A surface that sets acidic side chains among hydrophobic ones asks two things of a binder: it must cover the nonpolar groups, and it must supply polar partners for the carboxylates it takes out of water. The site on this KaiB domain-containing protein from Rhodospirillales was such a surface, formed mainly by a helix and a neighbouring strand. All structures and outcomes described here were computed rather than measured, and experiments might disagree.

Target sequence: MLGRGRHRSLSPYGHIKLALFVDGGLLSTFVLKQVDDLKEEFDIQDDQLTTYNVRDDIEVAMEYNIIACPTLVRLDVRPPRFLIGELRNRAMVLAFLNINAADGKQG

Starting nanobody (VHH) sequence: QVQLQESGGGLVQPGGSLRLSCAASGSISNYNVMGWYRQTPGNQRELVATINRAGIALYADSLKGRFTISRENAENTVYLQMNSLKPEDTAIYYCKYVDILADLGRPDYWGQGTQVTVSS

The predicted pose of the binder on its target:
């Protein structure tokens, strides 16, 4: 059975739900590009991430108490977890992506 | 699916008061923010006030404390008490419902609007 895809069902991150909060500043623009790279590297699908503009999406930004942009939020865990700023520190990005998914099974 | 039913608009003299109500029904989550926007002819819709389930509210600065938002969580109803009304408060007032923890891609919900007219 050659050529059969090992697609999204094999991703360790298929359960993650993300919100990205941006404003219009330069740093937010750089993070949008970094998020595209992150989605490709970790096989994160478009329906797993929503981007909010804090100037337009006032209610969502208020509820999550977003005080800085850019901020990436894990919505699939409780309490929600935040990664503020640029996504340049790979160790921090990996730790953020592995919250709860690995904690009970780390052995 | 969320449906919003607004009421309480009408014609009032300057200095008068009105209380708007908006009841949400349907698939109501425990994680929502409700509020009011208004729109005058020829202008974009603007925030009036918004409030979360904990009672934390945000107001447009231009209202100078004349309006008070509140909500009744058991009835999924939000209220806007409008005092000391001025002709410039004349607008269509729209209720807005935002589901914070909905699946990605859920739309915000808006009421049909209720007209408030302040004139002598």
């Amino acid at each position: 059975m050659l050529g059969r895809g090992r697609h999204r069902s094999l991703s360790p991150y298929g359960h993650i739900k993300l919100a990205l909060f941006v404003d219009g500043g330069l740093l937010s623009t750089f993070v949008l590009k970094q998020v595209d790279d992150l989605k490709e590297e970790f096989d994160i699908q478009d329906d797993q991430l929503t981007t909010y503009n804090v100037r337009d999406d006032i209610e969502v930004a208020m509820e999550y108490n977003i005080i800085a942009c850019p901020t990436l939020v894990r919505l699939d865990v409780r309490p929600p977890r935040f990664l503020i700023g640029e996504l340049r520190n790979r160790a921090m990005v990996l730790a953020f992506l592995n919250i709860n998914a690995a904690d009970g099974k780390q052995g | 699916q969320v449906q919003l039913q607004e009421s309480g608009g009408g014609l009032v003299q300057p200095g008068g008061s009105l209380r708007l109500s908006c009841a949400a029904s349907g698939s109501i989550s425990n994680y929502n923010v409700m509020g009011w926007y208004r729109q005058t002819p020829g202008n974009q819709r603007e925030l009036v006030a918004t409030i979360n389930r904990a009672g934390i509210a945000l107001y447009a600065d231009s209202l100078k404390g004349r309006f008070t938002i509140s909500r009744e969580n058991a009835e999924n109803t939000v209220y806007l008490q409008m005092n000391s009304l001025k002709p410039e408060d004349t607008a269509i007032y729209y209720c807005k419902y935002v589901d914070i923890l909905a699946d990605l891609g859920r739309p915000d919900y808006w009421g049909q609007g209720t007209q408030v007219t302040v004139s002598s």

Numbering runs sequentially along each chain and follows no antibody scheme. Initially, target Glu59 was met by binder Val33, Tyr37, Lys96 and Val98. Along the same helix, binder Leu47, Thr50 and Asn52 contacted target Ile58, Met62 and Glu63, respectively, and binder Ile100 covered target Val60, Glu63 and Tyr64. Binder Leu104 reached target Gln48 and Thr50. Each mutant was made from, and compared with, the best design so far, called the parent.

The mutation Y31I replaced a CDR1 tyrosine that had no lasting contact with the target. It was predicted to be beneficial and was carried forward. Ile31 rested against target Glu63, suggesting that a compact, branched side chain fitted the glutamate's methylene groups better than the ring had.

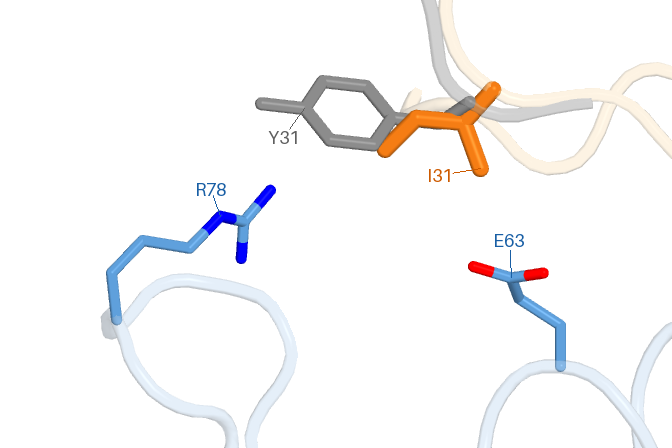
Y31I is shown with target Glu63 and Arg78, with the old side chain in gray, the new one in orange and target residues in blue. Only one of the repeated predictions is pictured each time, with dashes for its possible hydrogen bonds; the discussion ignores those that don't recur across predictions.

V98I + A102D changed two CDR3 residues: Val98, which lay against target Glu59, and Ala102, which had no regular partner. Computed binding went down sharply, and the parent was kept. The mutant could not be placed reliably on the target. An extra methylene may have crowded Glu59, or the acidic surface may have repelled the aspartate.

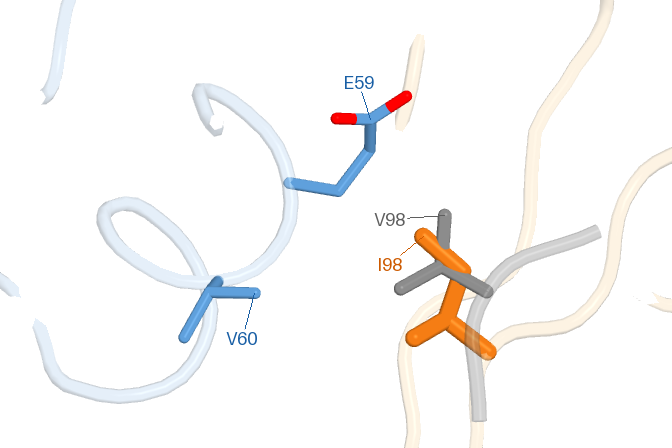
V98I is shown with target Glu59 and Val60.

In T50S + L104Y, the binder's Thr50 in CDR2 had touched target Met62, and its Leu104 had touched the target's Thr50. The modelled interface deteriorated, and both mutations were dropped. Binder Ser50 still reached Met62, whereas Tyr104 only grazed the target threonine. Poorer packing by the ring was a plausible cause, though the methyl lost from CDR2 may also have mattered.

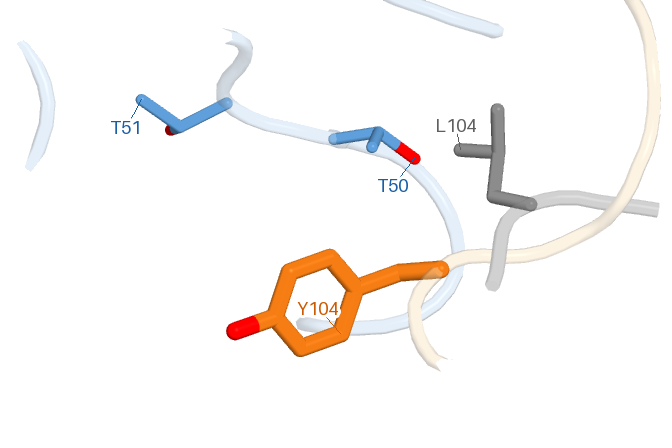
L104Y is shown with target Thr50 and Thr51, with the old binder laid onto the new pose.

L58N + L104G replaced a CDR2 leucine that skimmed target Ile58 and Met62, along with the CDR3 leucine on target Thr50. The pair was predicted to destabilize the complex greatly and was discarded. No dependable binding arrangement emerged. Both mutations removed hydrophobic surface, and glycine may also have loosened the loop.

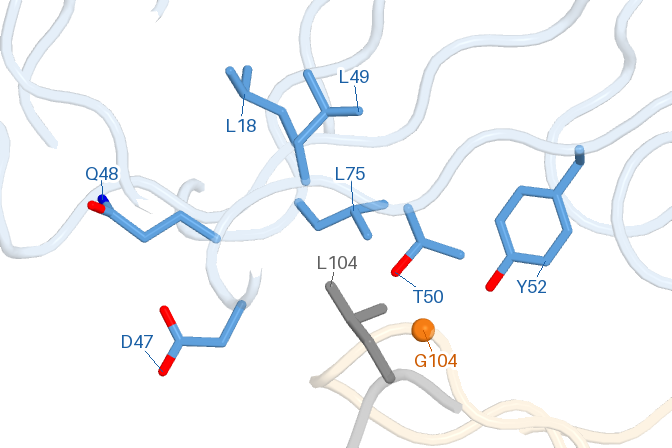
L104G is shown with target Leu18, Asp47, Gln48, Leu49, Thr50, Tyr52 and Leu75.

V98S altered only the binder valine beside target Glu59. It was predicted to be strongly deleterious, so valine stayed. The mutant's position on the target became uncertain. Valine probably supplied a snug nonpolar wall for the glutamate side chain, which the smaller, polar serine could not provide.

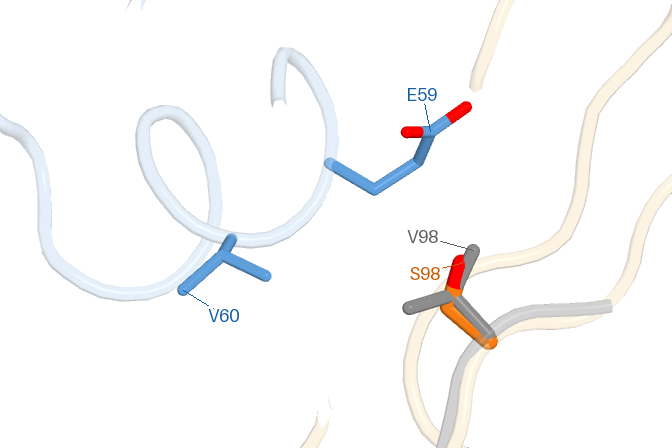
V98S is shown with target Glu59 and Val60, with the mutant laid onto the parent's pose.

I51F enlarged a CDR2 residue that only brushed target Met62. The modelled interface deteriorated severely, and the mutation was rejected. No reliable complex was obtained, which so marginal a contact did not explain. This position usually points into a nanobody's core, where a phenyl ring might have displaced the neighbouring contact residues.

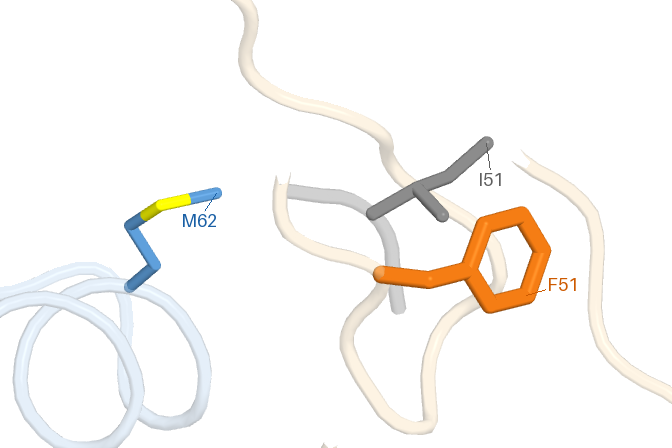
I51F is shown with target Met62.

V33P + L58M exchanged CDR1 Val33, seated against target Glu59 and Met62, and binder Leu58, at the fringe of target Ile58 and Met62. Computed binding fell steeply, leaving the parent in place. The binding mode was unresolved. Proline removes a backbone NH and may have distorted the end of CDR1, although its effect was not separated from that of the methionine.

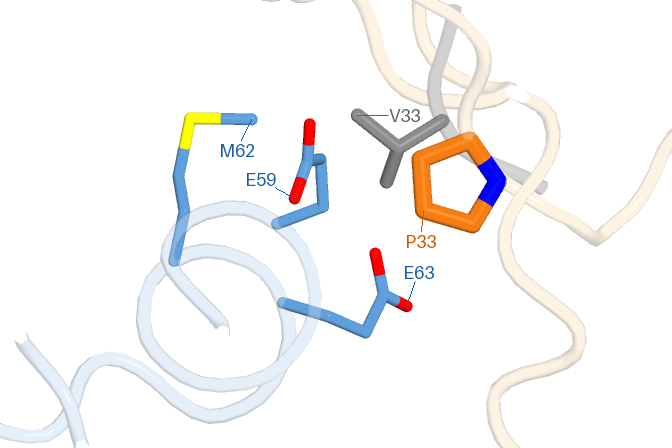
V33P is shown with target Glu59, Met62 and Glu63.

L104P + P107Y changed binder Leu104, which leaned on target Thr50, and Pro107, which made no consistent contact. The combination was predicted to be neutral and was not adopted. Pro104 lay against target Lys17, Leu18 and Leu75, and its backbone hydrogen-bonded to target Thr50, while Tyr107 found no partner. The added contacts brought no clear net gain, perhaps because reshaping the loop carried a cost.

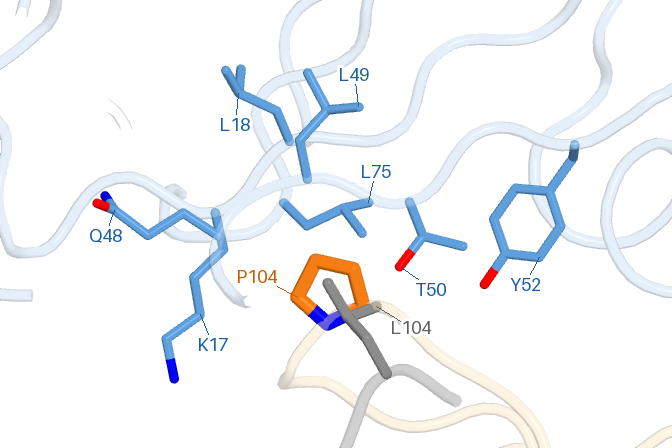
L104P is shown with target Lys17, Leu18, Gln48, Leu49, Thr50, Tyr52 and Leu75.

A57H + V98W put rings in place of CDR2 Ala57, which scarcely reached target Met62, and binder Val98, beside target Glu59. A large destabilization was predicted, and neither mutation was kept. The mutant had no well-defined place on the target. Tryptophan was probably too bulky for the valine's space, but the histidine could have contributed.

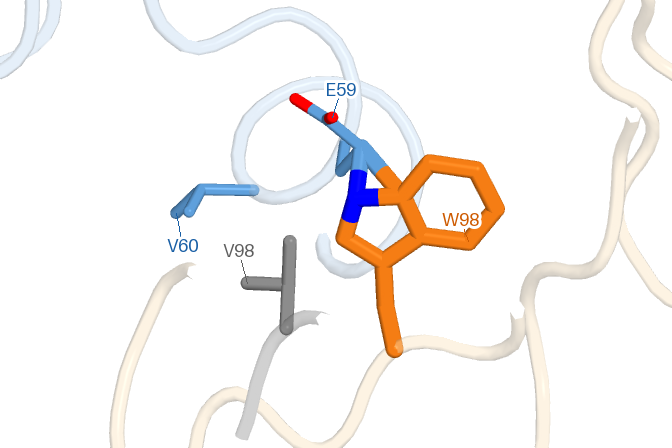
V98W is shown with target Glu59 and Val60.

G105R + R106A in effect moved an arginine one position along CDR3, where neither original residue had held a target contact. Computed binding went up, and this mutant became the parent. Arg105 formed a salt bridge with target Asp57, in the loop before the helix, while Ala106 remained free. Since net charge was unchanged, the gain probably came from better placement of the positive group.

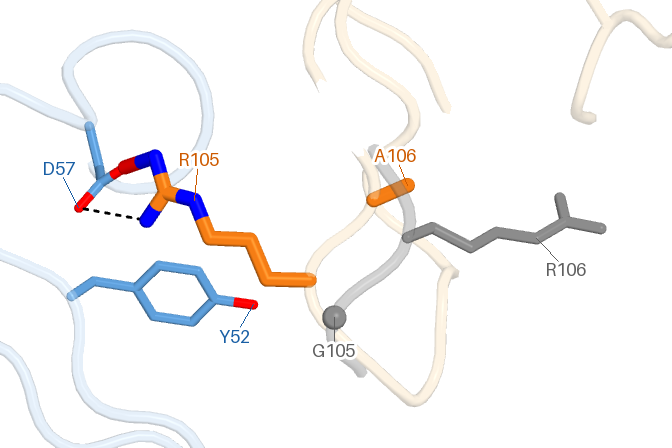
G105R + R106A is shown with target Tyr52 and Asp57.

R105G + A106Q removed the arginine paired with target Asp57 and lengthened its unengaged neighbour. This was predicted to be deleterious, so Arg105 and Ala106 were retained. Gly105 had no stable contact, and Gln106 merely brushed target Tyr52. The result supported a role for the salt bridge, though again two positions had changed together.

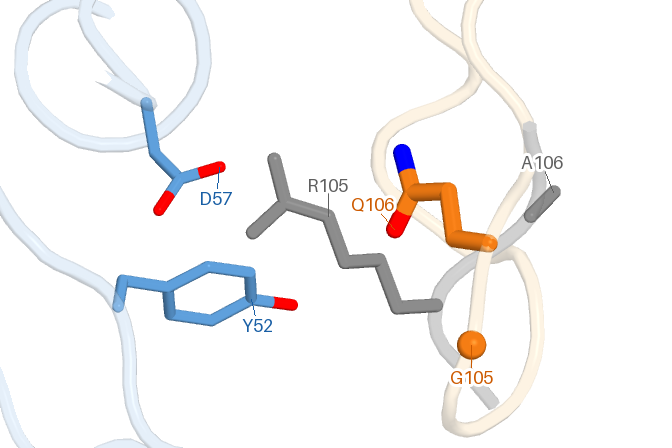
R105G + A106Q is shown with target Tyr52 and Asp57.

I56N substituted an amide for a CDR2 isoleucine at the edge of target Met62. Computed binding was essentially unchanged, and the parent stood. Asn56 made the same glancing contact, suggesting that this position was too peripheral for its polarity to matter much.

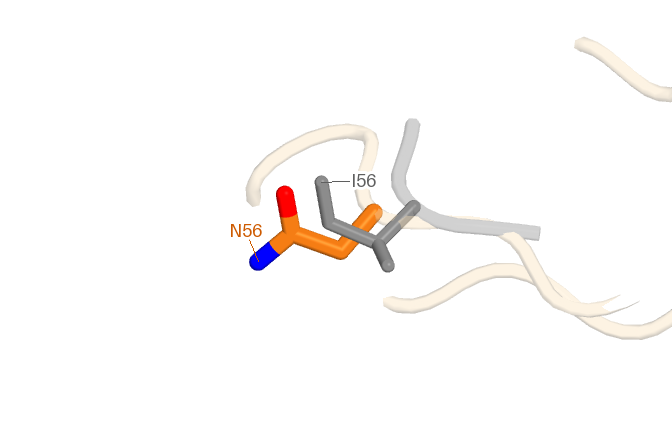
I56N is shown, with no target residue close enough to be drawn.

N52L replaced the CDR2 asparagine that hydrogen-bonded to target Glu63. It was predicted to destabilize the complex severely and was set aside. No trustworthy bound structure resulted. Leucine is similar in size to asparagine, but its side chain cannot donate a hydrogen bond, so it probably left the carboxylate facing hydrocarbon without a partner.

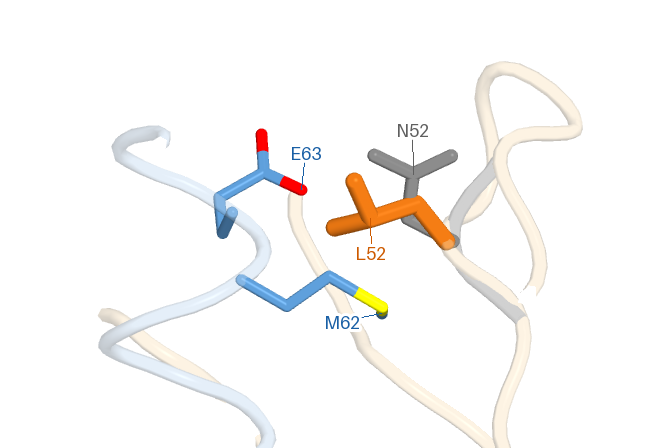
N52L is shown with target Met62 and Glu63, with the mutant laid onto the parent's pose.

K96Q + V98R changed two binder residues lying against target Glu59, including the lysine that formed a salt bridge with it. The modelled interface deteriorated drastically, and the parent was kept. The mutant's orientation on the target was uncertain. Arginine at position 98 apparently could not stand in for the lysine's charge, or could not fit where valine had been.

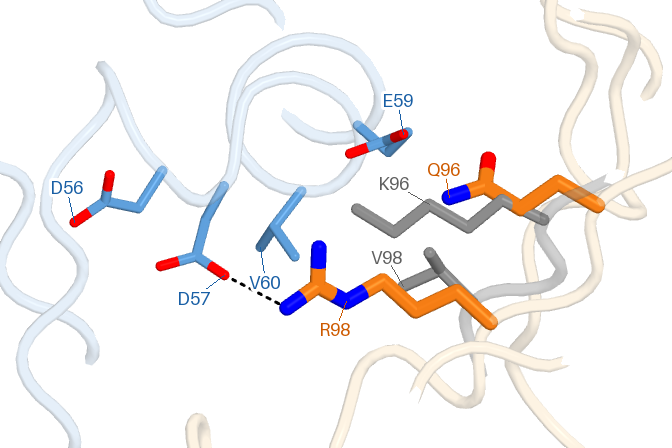
K96Q + V98R is shown with target Asp56, Asp57, Glu59 and Val60.

D103G removed a CDR3 side chain that lightly touched target Lys17 and Thr50. The predicted effect was neutral, and the mutation was not retained. Gly103 made only faint contact with target Tyr52. The aspartate seemed to contribute little, despite the nearby lysine.

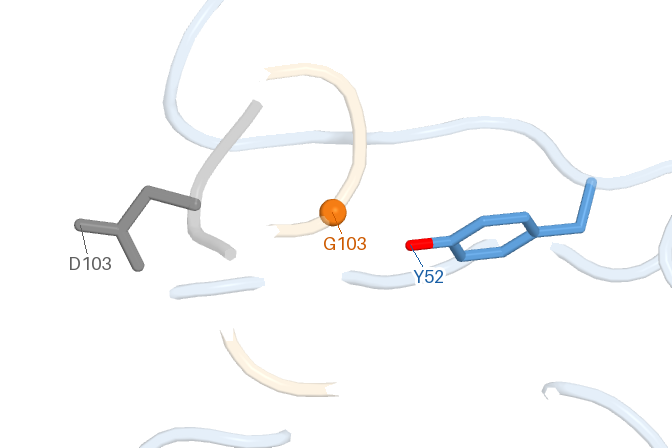
D103G is shown with target Tyr52, with the old binder laid onto the new pose.

V33R + I51S altered binder Val33, on target Glu59 and Met62, and binder Ile51, just within reach of Met62. The pair was predicted to be highly deleterious and was dropped. No convincing complex was found. Arginine may have been too long for this position despite its complementary charge, and serine may have left a cavity beneath CDR2.

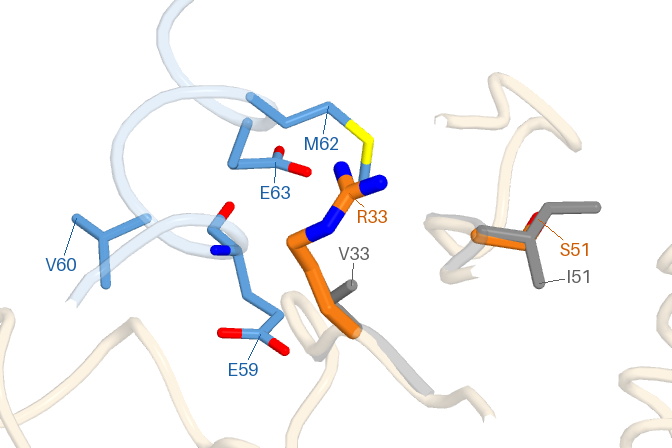
V33R + I51S is shown with target Glu59, Val60, Met62 and Glu63, with the mutant laid onto the parent's pose.

D103W + L104P replaced binder Asp103, loosely associated with target Lys17 and Thr50, and Leu104, which in this parent no longer held a steady contact. Together they were predicted to stabilize the complex, and both were carried forward. Trp103 spread across target Lys17, Leu18, Gln48, Thr50 and Leu75 and hydrogen-bonded to the backbone of target Asp47. The backbone of Pro104 again bonded to target Thr50. An indole offers a broad face and an NH donor, which probably suited this mixed patch, while proline may have steadied the loop.

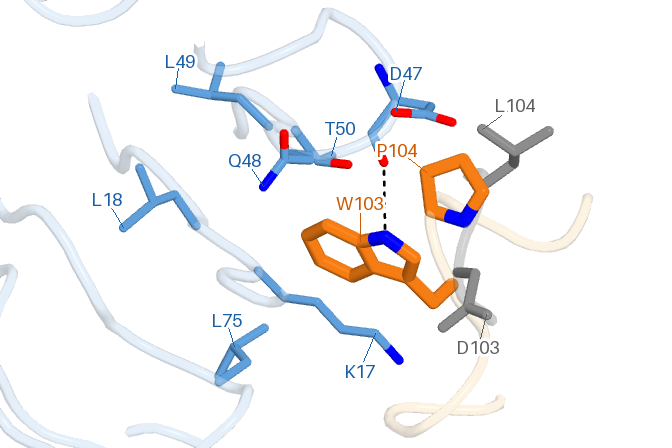
D103W + L104P is shown with target Lys17, Leu18, Asp47, Gln48, Leu49, Thr50 and Leu75.

K96N + W103D exchanged the binder lysine paired with target Glu59 and the tryptophan covering the patch around target Gln48. Computed binding dropped greatly, and the parent remained. The mutant could not be positioned with confidence. It had probably lost anchors in both parts of the site, while also becoming more negative against an acidic surface.

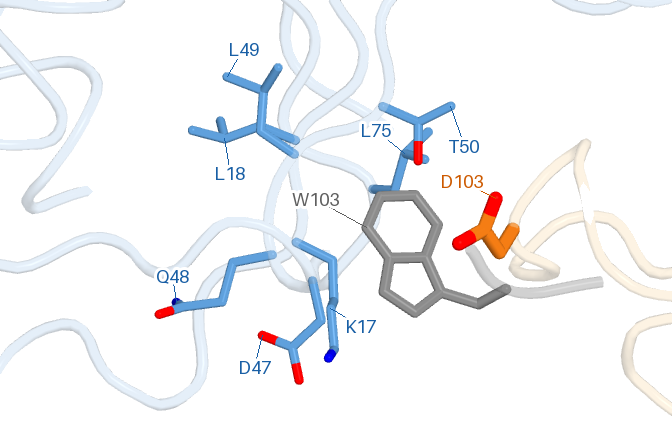
W103D is shown with target Lys17, Leu18, Asp47, Gln48, Leu49, Thr50 and Leu75.

L101G + P107Y changed two CDR3 residues that lacked persistent target contacts. The modelled interface improved, and both mutations were kept. Neither new residue engaged the target, but binder Arg105 gained a hydrogen bond to target Thr50, and binder Ala106 settled against target Tyr52 and formed a backbone hydrogen bond with it. Binder Trp103 lost contact with target Leu75. Adding a glycine and removing a proline may have freed the loop to lie along the target strand.

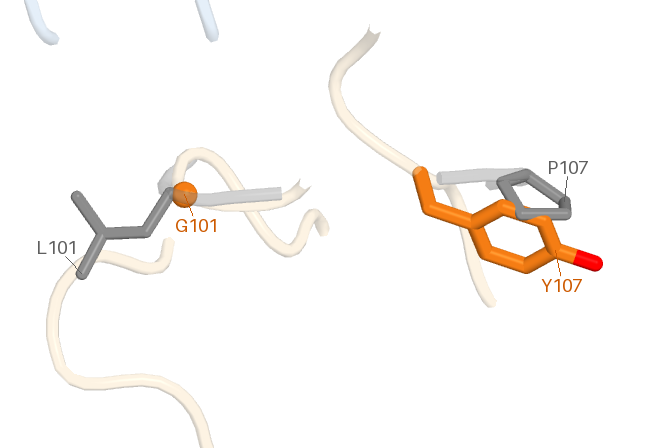
L101G + P107Y is shown, with no target residue close enough to be drawn.

This mutant was the best design overall, carrying Y31I + L101G + D103W + L104P + G105R + R106A + P107Y. Its computed binding was far better than that of the starting nanobody, and its interface was predicted with confidence.

Final sequence: QVQLQESGGGLVQPGGSLRLSCAASGSISNINVMGWYRQTPGNQRELVATINRAGIALYADSLKGRFTISRENAENTVYLQMNSLKPEDTAIYYCKYVDIGAWPRAYDYWGQGTQVTVSS

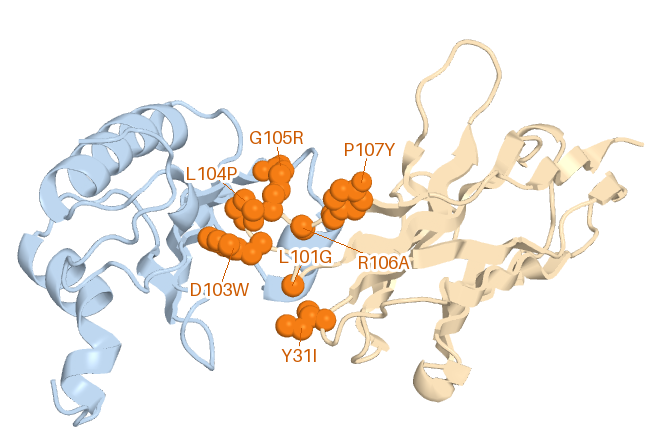
The final complex is shown with the target in pale blue, the binder in pale orange and the side chains that differ from the start as orange spheres.

At the target helix, the predictions favored polar partners set among compact hydrophobic side chains. Target Glu59 took a salt bridge from binder Lys96 and a hydrogen bond from framework Tyr37, with binder Val33, Thr50 and Val98 around it. Target Glu63 was best served by a hydrogen-bond donor, Asn52, and an aliphatic neighbour, Ile31. Binder Leu47 and Ile100 supplied further nonpolar cover, although neither was varied.

Along the target strand, the predictions favored a CDR3 with a large aromatic residue at 103, proline at 104, an arginine at 105 reaching target Asp57, and a backbone able to hydrogen-bond to target Thr50 and Tyr52. These features arrived in pairs, so their individual shares remained uncertain. The predictions argued against a small polar residue at binder position 98, a nonpolar one at 52 and an aromatic ring at 51. Every mutant that disturbed binder Val33, Lys96 or Val98 was also predicted to bind far less well, so the favored course was to preserve that cluster and seek gains at its edge and further along CDR3.